User: The target is a rhodanese domain-containing protein from Microvirga: MSELYPLRLTGSLRAEVQAVEKAVMRAGATLLDGRSQAQFDGREKSPQVVRAGDLPGAVHLDHNGAFQPGTGRLRPIAELEQLFEPVPLGPVISYCNAGHLASTNWFVLSEVLKCPAITLYDGSMSEWTQDPGRPVATNAS

The starting design is an 89-residue minibinder: MSEEEKIEEIERVFYEIAKSKVLSEGTELYLLDLLRELFYGEENKEYKLEFVEAFLSDASKSDNFSEDSKEAFRLLLNAVRSYREARNQ

This is the structural model for those sequences.
Amino acid sequence: MSELYPLRLTGSLRAEVQAVEKAVMRAGATLLDGRSQAQFDGREKSPQVVRAGDLPGAVHLDHNGAFQPGTGRLRPIAELEQLFEPVPLGPVISYCNAGHLASTNWFVLSEVLKCPAITLYDGSMSEWTQDPGRPVATNAS
Amino acid sequence: MSEEEKIEEIERVFYEIAKSKVLSEGTELYLLDLLRELFYGEENKEYKLEFVEAFLSDASKSDNFSEDSKEAFRLLLNAVRSYREARNQ
């Protein structure tokens, strides 16, 4: 199967792993995890993710919350604003399990709500967990 | 047209939209990821197809997007619907 047209991301839209490492170390950006609650808690992981857990200090917002249940229809803007209200804005790095999956949270924040400084870590937990030297936290309390 | 030819048509339509620079790079990325999941994802193809159609239909009417963006969504939606028809035959 041929791939769809290659998308060329600029540095302004994409966070490379080095920027994520810096954010983990210095808390300079919000690390927004869009995965399921079980994956955020470290109770479950996607097959392409090497270790269960999360980026240290991550904020969780399950990406399914942006949709009317069971559909591809986004919630109205007012509901989306309320949904994202607890997320500390400023620089936000959005991620999920794997690098080629859409990050709905990134799309909603950047393209629908028009928030500045929203980047996508498309490497996500799949890339992060490949290096055993990178810290992984459990968020289960 | 065969199912595979319809996939190629969707790819061609997306490529032309991307060349025209009507959509933001962020919106292009999101659509690309949705289409990749639809065509190359492992499970739930019918659900993913309905999801993509619902998104494009809603977005093509949404005040959140410019008229040029809405037209791009309609073009892609037409191609996706044609693909769904080919699958049902």
């Amino acid at each position: 199967m041929s791939e769809l047209y290659p998308l060329r991301l600029t540095g302004s839209l994409r966070a490379e792993v080095q920027a994520v490492e810096k954010a983990v170390m210095r808390a300079g950006a919000t690390l927004l995890d869009g995965r399921s609650q079980a994956q955020f808690d470290g109770r479950e992981k996607s097959p392409q993710v090497v270790r269960a857990g999360d980026l240290p200090g991550a904020v969780h917002l399950d990406h399914n919350g942006a949709f009317q249940p069971g559909t591809g229809r986004l919630r109205p803007i007012a509901e989306l604003e309320q949904l994202f209200e607890p997320v500390p804005l400023g620089p936000v790095i959005s991620y999920c399990n794997a690098g080629h999956l859409a990050s709905t949270n990134w799309f909603v924040l950047s393209e629908v709500l028009k928030c500045p400084a929203i980047t996508l870590y498309d490497g996500s937990m799949s890339e992060w967990t490949q290096d055993p030297g990178r810290p992984v936290a459990t968020n289960a309390s | 047209m065969s199912e595979e030819e319809k996939i190629e048509e969707i790819e061609r339509v997306f490529y032309e939209i991307a060349k025209s620079k009507v959509l933001s790079e962020g919106t292009e990325l999101y659509l690309l990821d949705l289409l990749r999941e639809l065509f190359y994802g492992e499970e739930n193809k019918e659900y993913k197809l309905e999801f993509v159609e619902a998104f494009l239909s809603d977005a093509s009417k949404s005040d959140n997007f410019s008229e040029d963006s809405k037209e791009a969504f309609r073009l892609l939606l037409n191609a996706v619907r044609s693909y769904r028809e080919a699958r049902n035959q």

Where do they meet?

Advisor: Binder helix 2 lies against a largely hydrophobic patch that includes target L9, L13, W106 and F107. Helices 1 and 2 meet the target's N-terminal loop around L4, while helix 3 reaches the target loop around G72 and R73. All structures and outcomes here are computed predictions, not measurements.

User: What does the binder replacement F55M do in helix 3?

Advisor: It is predicted to be deleterious, so the starting design remains the running best. Binder F55 rests against target F107. Losing that aromatic pairing may be the cost, though the methionine cannot be placed reliably.

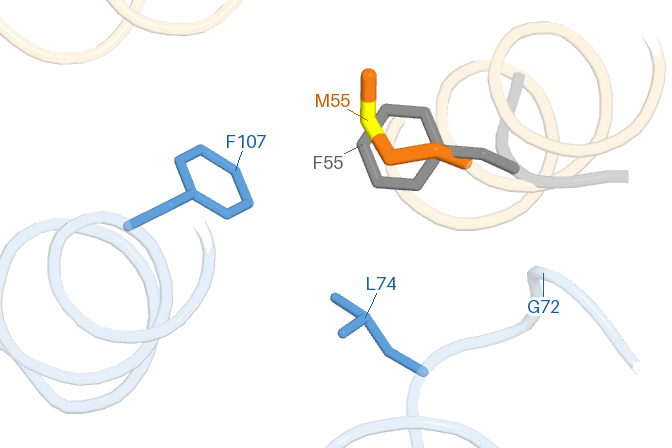
F55M is shown with the old side chain in gray, the new one in orange, and target G72, L74 and F107 in blue. In every panel, a dashed line is a polar contact in that particular model; a bond that most other predictions lack is treated as absent in the text.

User: What about L29Y in helix 2?

Advisor: It is predicted to be beneficial and is carried forward. The leucine contacts target L7, L9 and W106, whereas the tyrosine keeps L9 and reaches L120 on a target strand. Binder A18 and Y40 lose contact with target Y5 and M1, respectively. The longer reach or the polar hydroxyl might help, but the cause is uncertain.

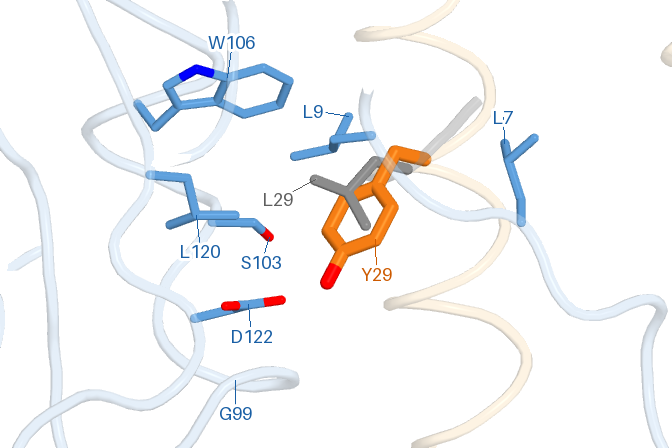
L29Y is shown among target L7, L9, W106 and L120.

User: And K19R in helix 1?

Advisor: This step is predicted to be neutral and is not kept. Both side chains are positively charged, and neither makes lasting contact with the target.

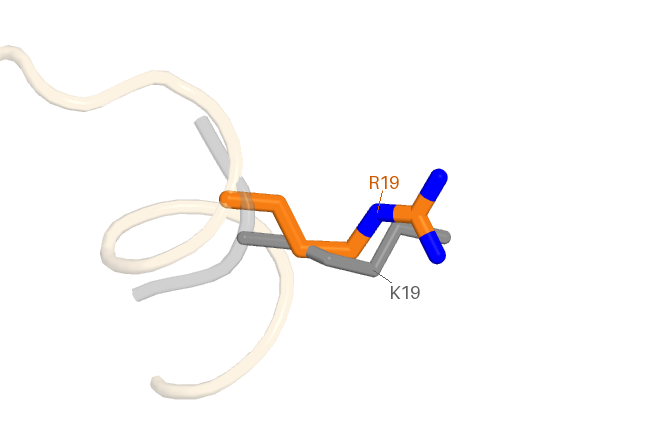
K19R appears with no target residue close enough to draw.

User: How does L32Y in helix 2 fare?

Advisor: It ranks about the same, so leucine stays. Both residues lie against target L4 and L7, and tyrosine adds P6. Binder E28 also meets target L7, and binder Y40 hydrogen-bonds to the backbone of target E3, yet these additions bring no clear advantage.

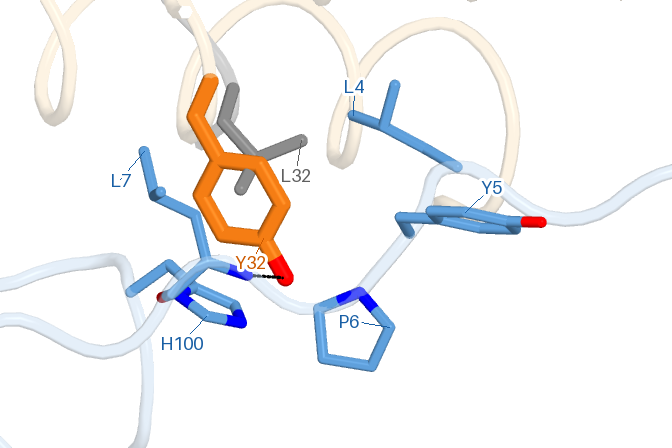
L32Y is shown beside target L4, P6 and L7.

User: What happens with E25Y in helix 2?

Advisor: It is expected to reduce affinity and is dropped. The glutamate hydrogen-bonds to both the side chain and backbone of target T10 and touches L13. Tyrosine keeps L13 and contacts L9, but bonds to the backbone of target R8 and L9 instead. A carboxylate, able to accept hydrogen bonds through both oxygens, probably suits T10 better.

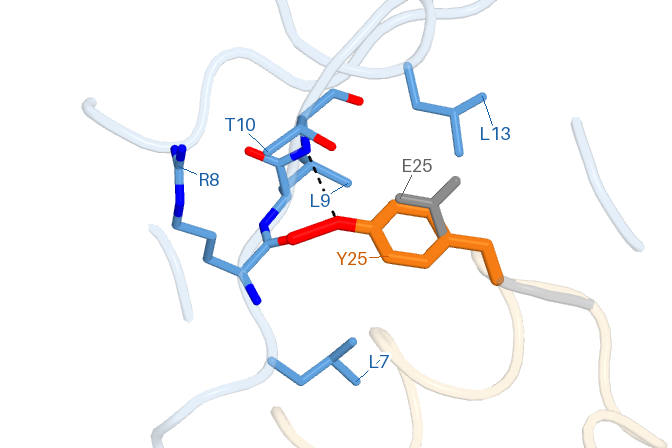
E25Y is shown with target R8, L9, T10 and L13.

User: And Y47I in helix 3?

Advisor: It ranks worse, so tyrosine stays. Neither residue consistently touches the target, and the contacts do not explain the result.

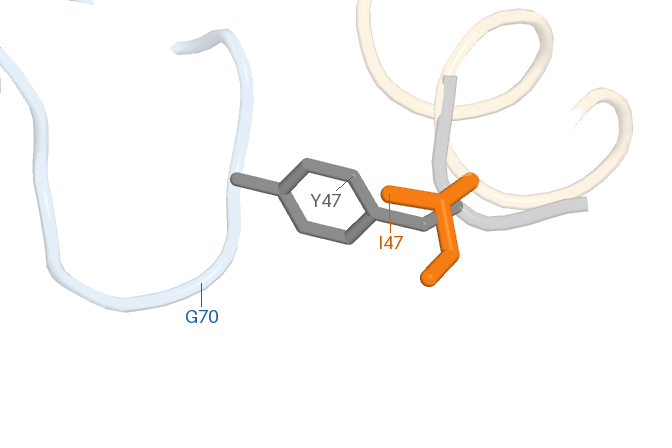
Y47I is shown near target G70.

User: What does G26V do in helix 2?

Advisor: It is predicted to be strongly beneficial and joins the running best. Glycine only grazes target L13, W106, F107 and E111, while valine nestles against them. Binder T27 also gains a hydrogen bond to target E111, and binder Y29 gains contact with target S103 and W106. Valine probably fills a mostly hydrophobic hollow, burying surface that glycine cannot cover and settling its neighbors.

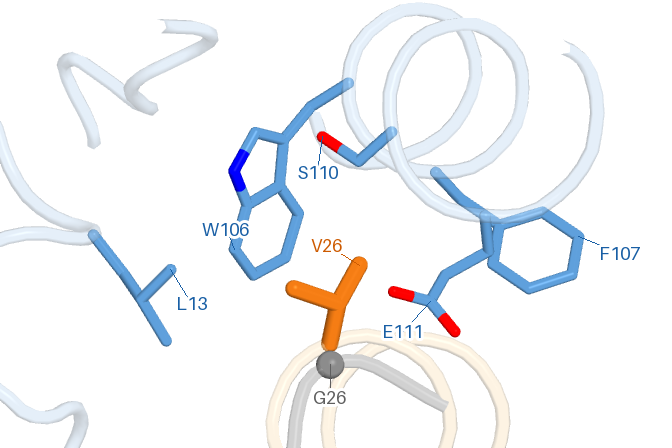
G26V is shown among target L13, W106, F107 and E111.

User: How about A59L in helix 3?

Advisor: It is predicted to be neutral and is left out. Alanine has no persistent target contact, and leucine only brushes target L74 and F107, perhaps too lightly to matter. Binder Y30 gains a hydrogen bond to target T104 and binder F55 meets target F67, while binder Y29 loses target S103.

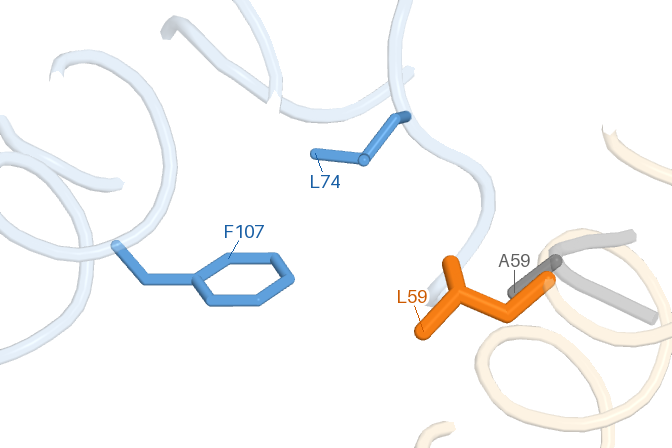
A59L is shown near target L74 and F107.

User: And E8K in helix 1?

Advisor: It ranks about level with the running best and is not adopted. Neither residue engages the target steadily, which may be why the charge reversal is tolerated.

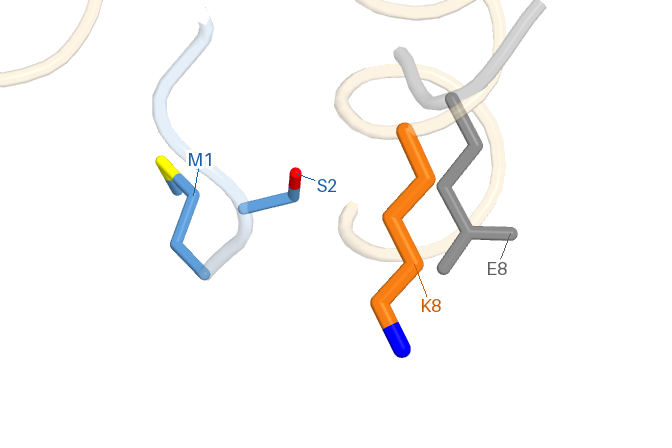
E8K is shown near target M1 and S2.

User: What comes of A54D in helix 3?

Advisor: This step is expected to enhance affinity and is carried forward. Alanine simply touches target G72. Aspartate keeps that contact, hydrogen-bonds to the G72 backbone, and lies against target R73, forming a salt bridge. A short polar side chain seems to suit this loop's available backbone groups.

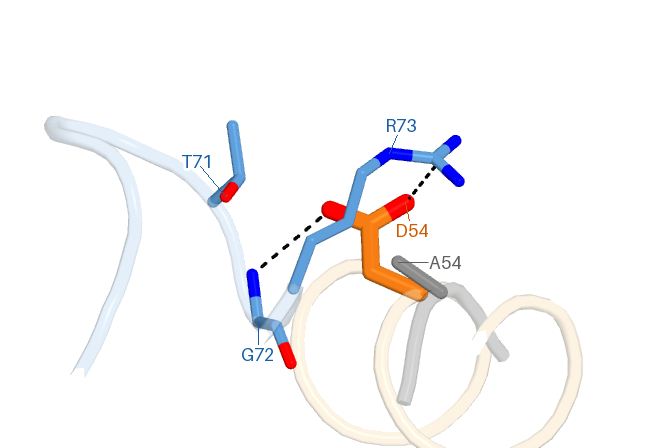
A54D is shown beside target T71, G72 and R73.

User: What about K21G, in the loop after helix 1?

Advisor: It is predicted to be harmless, but without a gain it is not kept. Neither residue holds a target contact. Elsewhere, binder F39 loses contact with target L4 at no evident cost.

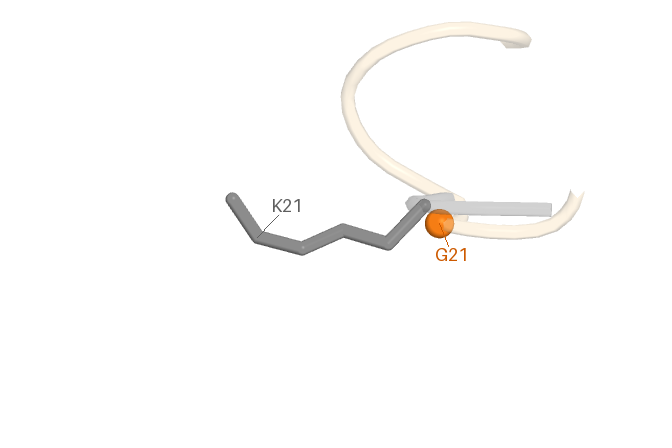
K21G appears with no target residue within drawing range.

User: And E11P in helix 1?

Advisor: The ranking hardly moves, so glutamate stays. It rests against target L4, whereas proline only skims S2 and L4. Binder D58 gains a salt bridge to target R73, and binder T27 loses its hydrogen bond to target E111. Proline often disrupts helices, although no penalty shows here.

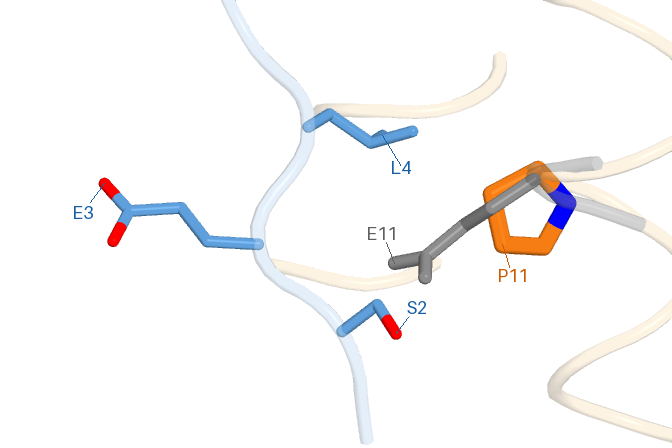
E11P is shown with target S2, E3 and L4.

User: How does Y15N in helix 1 do?

Advisor: It is predicted to be neutral and is set aside. Both residues contact target L4 and Y5 and hydrogen-bond to the Y5 backbone, so the ring appears dispensable. Asparagine adds a bond to the backbone of target E3, and binder F14 gains contact with target L4 as binder F39 loses it.

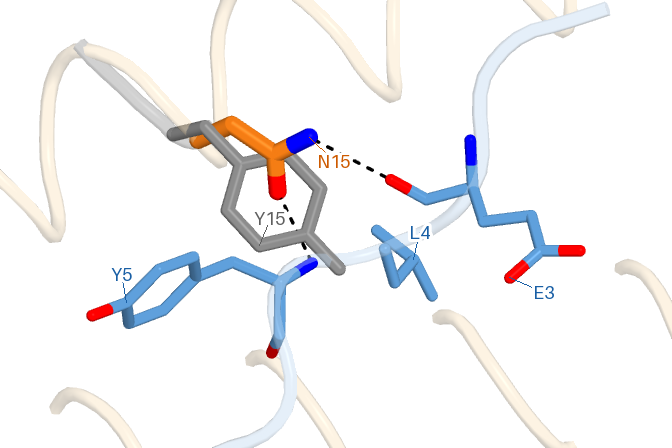
Y15N is shown beside target E3, L4 and Y5.

User: What does K19R do on the present running best?

Advisor: Again it is predicted to be neutral, and lysine stays. Neither side chain finds a regular partner on the target.

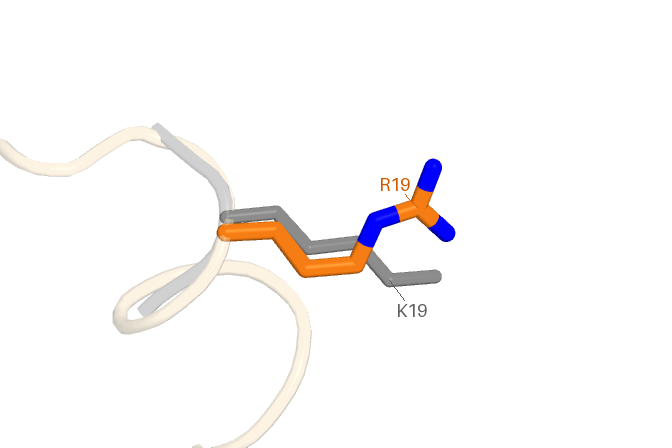
K19R is shown without target residues, as none is near enough.

User: And N64V, in the loop after helix 3?

Advisor: It is expected to leave affinity about unchanged and is not retained. Asparagine touches target I77, and valine contacts both I77 and V112, while binder F39 loses target L4. The added hydrophobic contact brings no net gain.

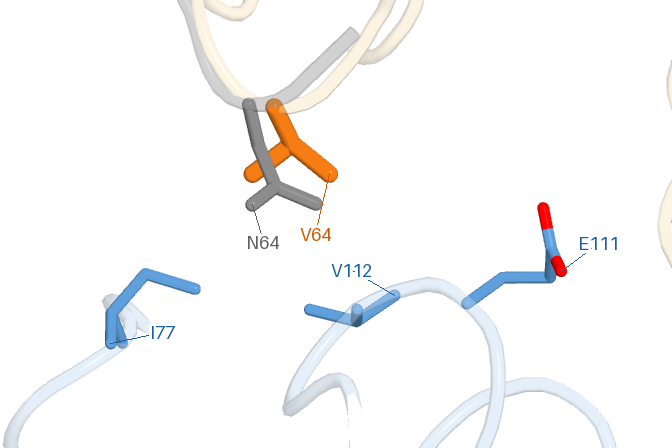
N64V is shown with target I77, E111 and V112.

User: What about D33Q in helix 2?

Advisor: It ranks about the same, so aspartate stays. A hydrogen bond to target S103 gives way to contact with target H100, and binder F39 again loses target L4. The S103 bond appears replaceable.

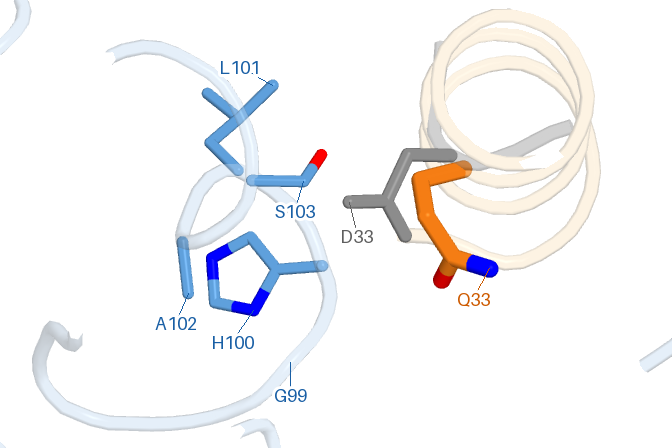
D33Q is shown near target H100, L101 and S103.

User: How does Y29T in helix 2 fare?

Advisor: It is predicted to be harmless, though tyrosine is kept. Tyrosine now contacts target L9, S103, W106 and L120, while threonine retains only W106. Reaching L120 is therefore unnecessary in this design, which cautions against crediting the earlier gain to size. Both residues carry a hydroxyl that leucine lacks, but the contacts do not show whether that matters.

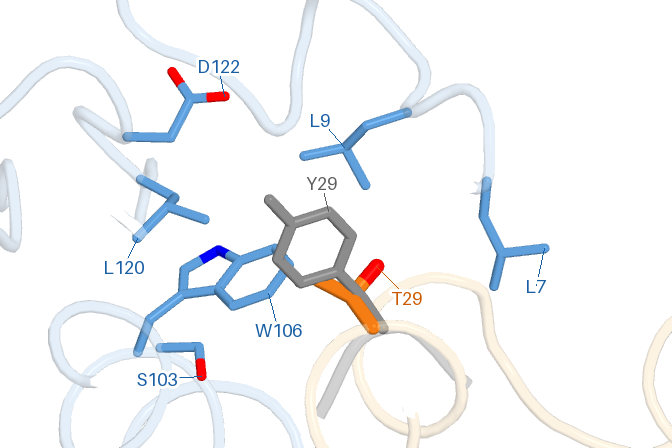
Y29T is shown among target L9, S103, W106 and L120.

User: And D54S in helix 3?

Advisor: This replacement is predicted to be neutral, and aspartate remains. Serine keeps the hydrogen bond to the target G72 backbone but gives up the close packing there and the R73 interactions, including the salt bridge. Binder F55 gains contact with target G72. The shared hydrogen bond, more than charge, may explain aspartate's advantage over alanine.

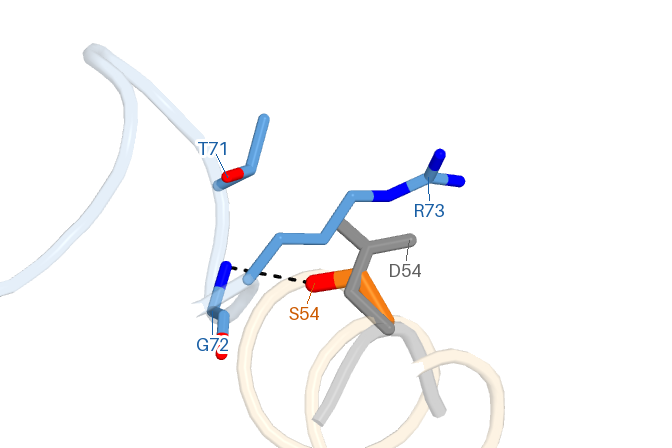
D54S is shown beside target T71, G72 and R73.

User: What does Y30I do in helix 2?

Advisor: It is predicted to be strongly deleterious and is rejected. Tyrosine spans target S103, T104 and F107, whereas isoleucine reaches only F107. The shorter, branched side chain probably cannot cover the same surface. Binder F39 also loses target L4, but that happens in neutral steps too, making it an unlikely main cause.

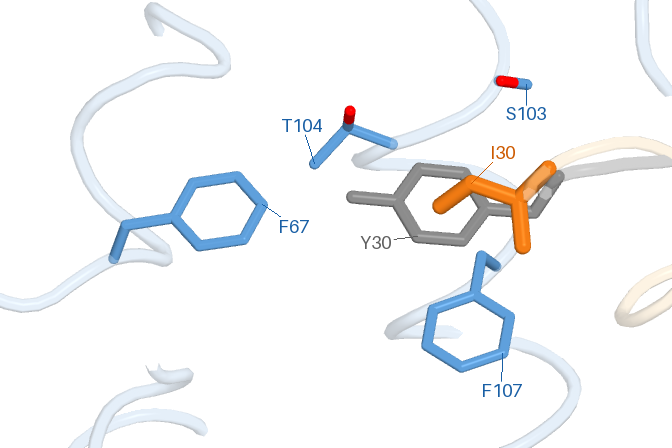
Y30I is shown with target F67, S103, T104 and F107.

User: Which design is best overall?

Advisor: The one carrying G26V/L29Y/A54D, which ranks far better than the start and has a confidently predicted interface: MSEEEKIEEIERVFYEIAKSKVLSEVTEYYLLDLLRELFYGEENKEYKLEFVEDFLSDASKSDNFSEDSKEAFRLLLNAVRSYREARNQ

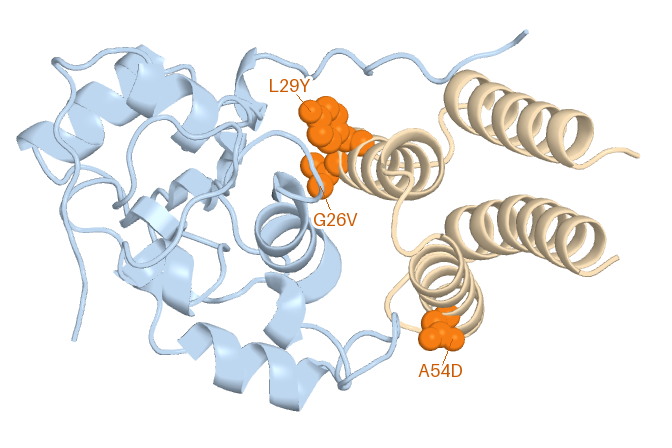
The whole final complex shows the target in pale blue and the binder in pale orange, with side chains that differ from the start as orange spheres.

User: What does this target want from a binder?

Advisor: The predictions favor a helix fitted closely against target W106 and F107. Binder positions 26 and 30 show the largest effects: a compact hydrophobic residue such as valine suits 26, and a broad ring such as tyrosine suits 30.

Around them, the predictions favor glutamate at binder 25 to hydrogen-bond with target T10, phenylalanine at 55 against target F107, and a short polar residue at 54, aspartate or serine, to bond with the target G72 backbone. At binder 29, tyrosine outranks leucine, and threonine does about as well as tyrosine in the later design.

They argue against leaving glycine at 26 and against the replacements Y30I, E25Y and F55M, as well as Y47I, despite its lack of lasting target contact. Extra contacts from binder 15, 32 or 64 bring no predicted gain, so where a side chain fits seems to matter more than how much it touches.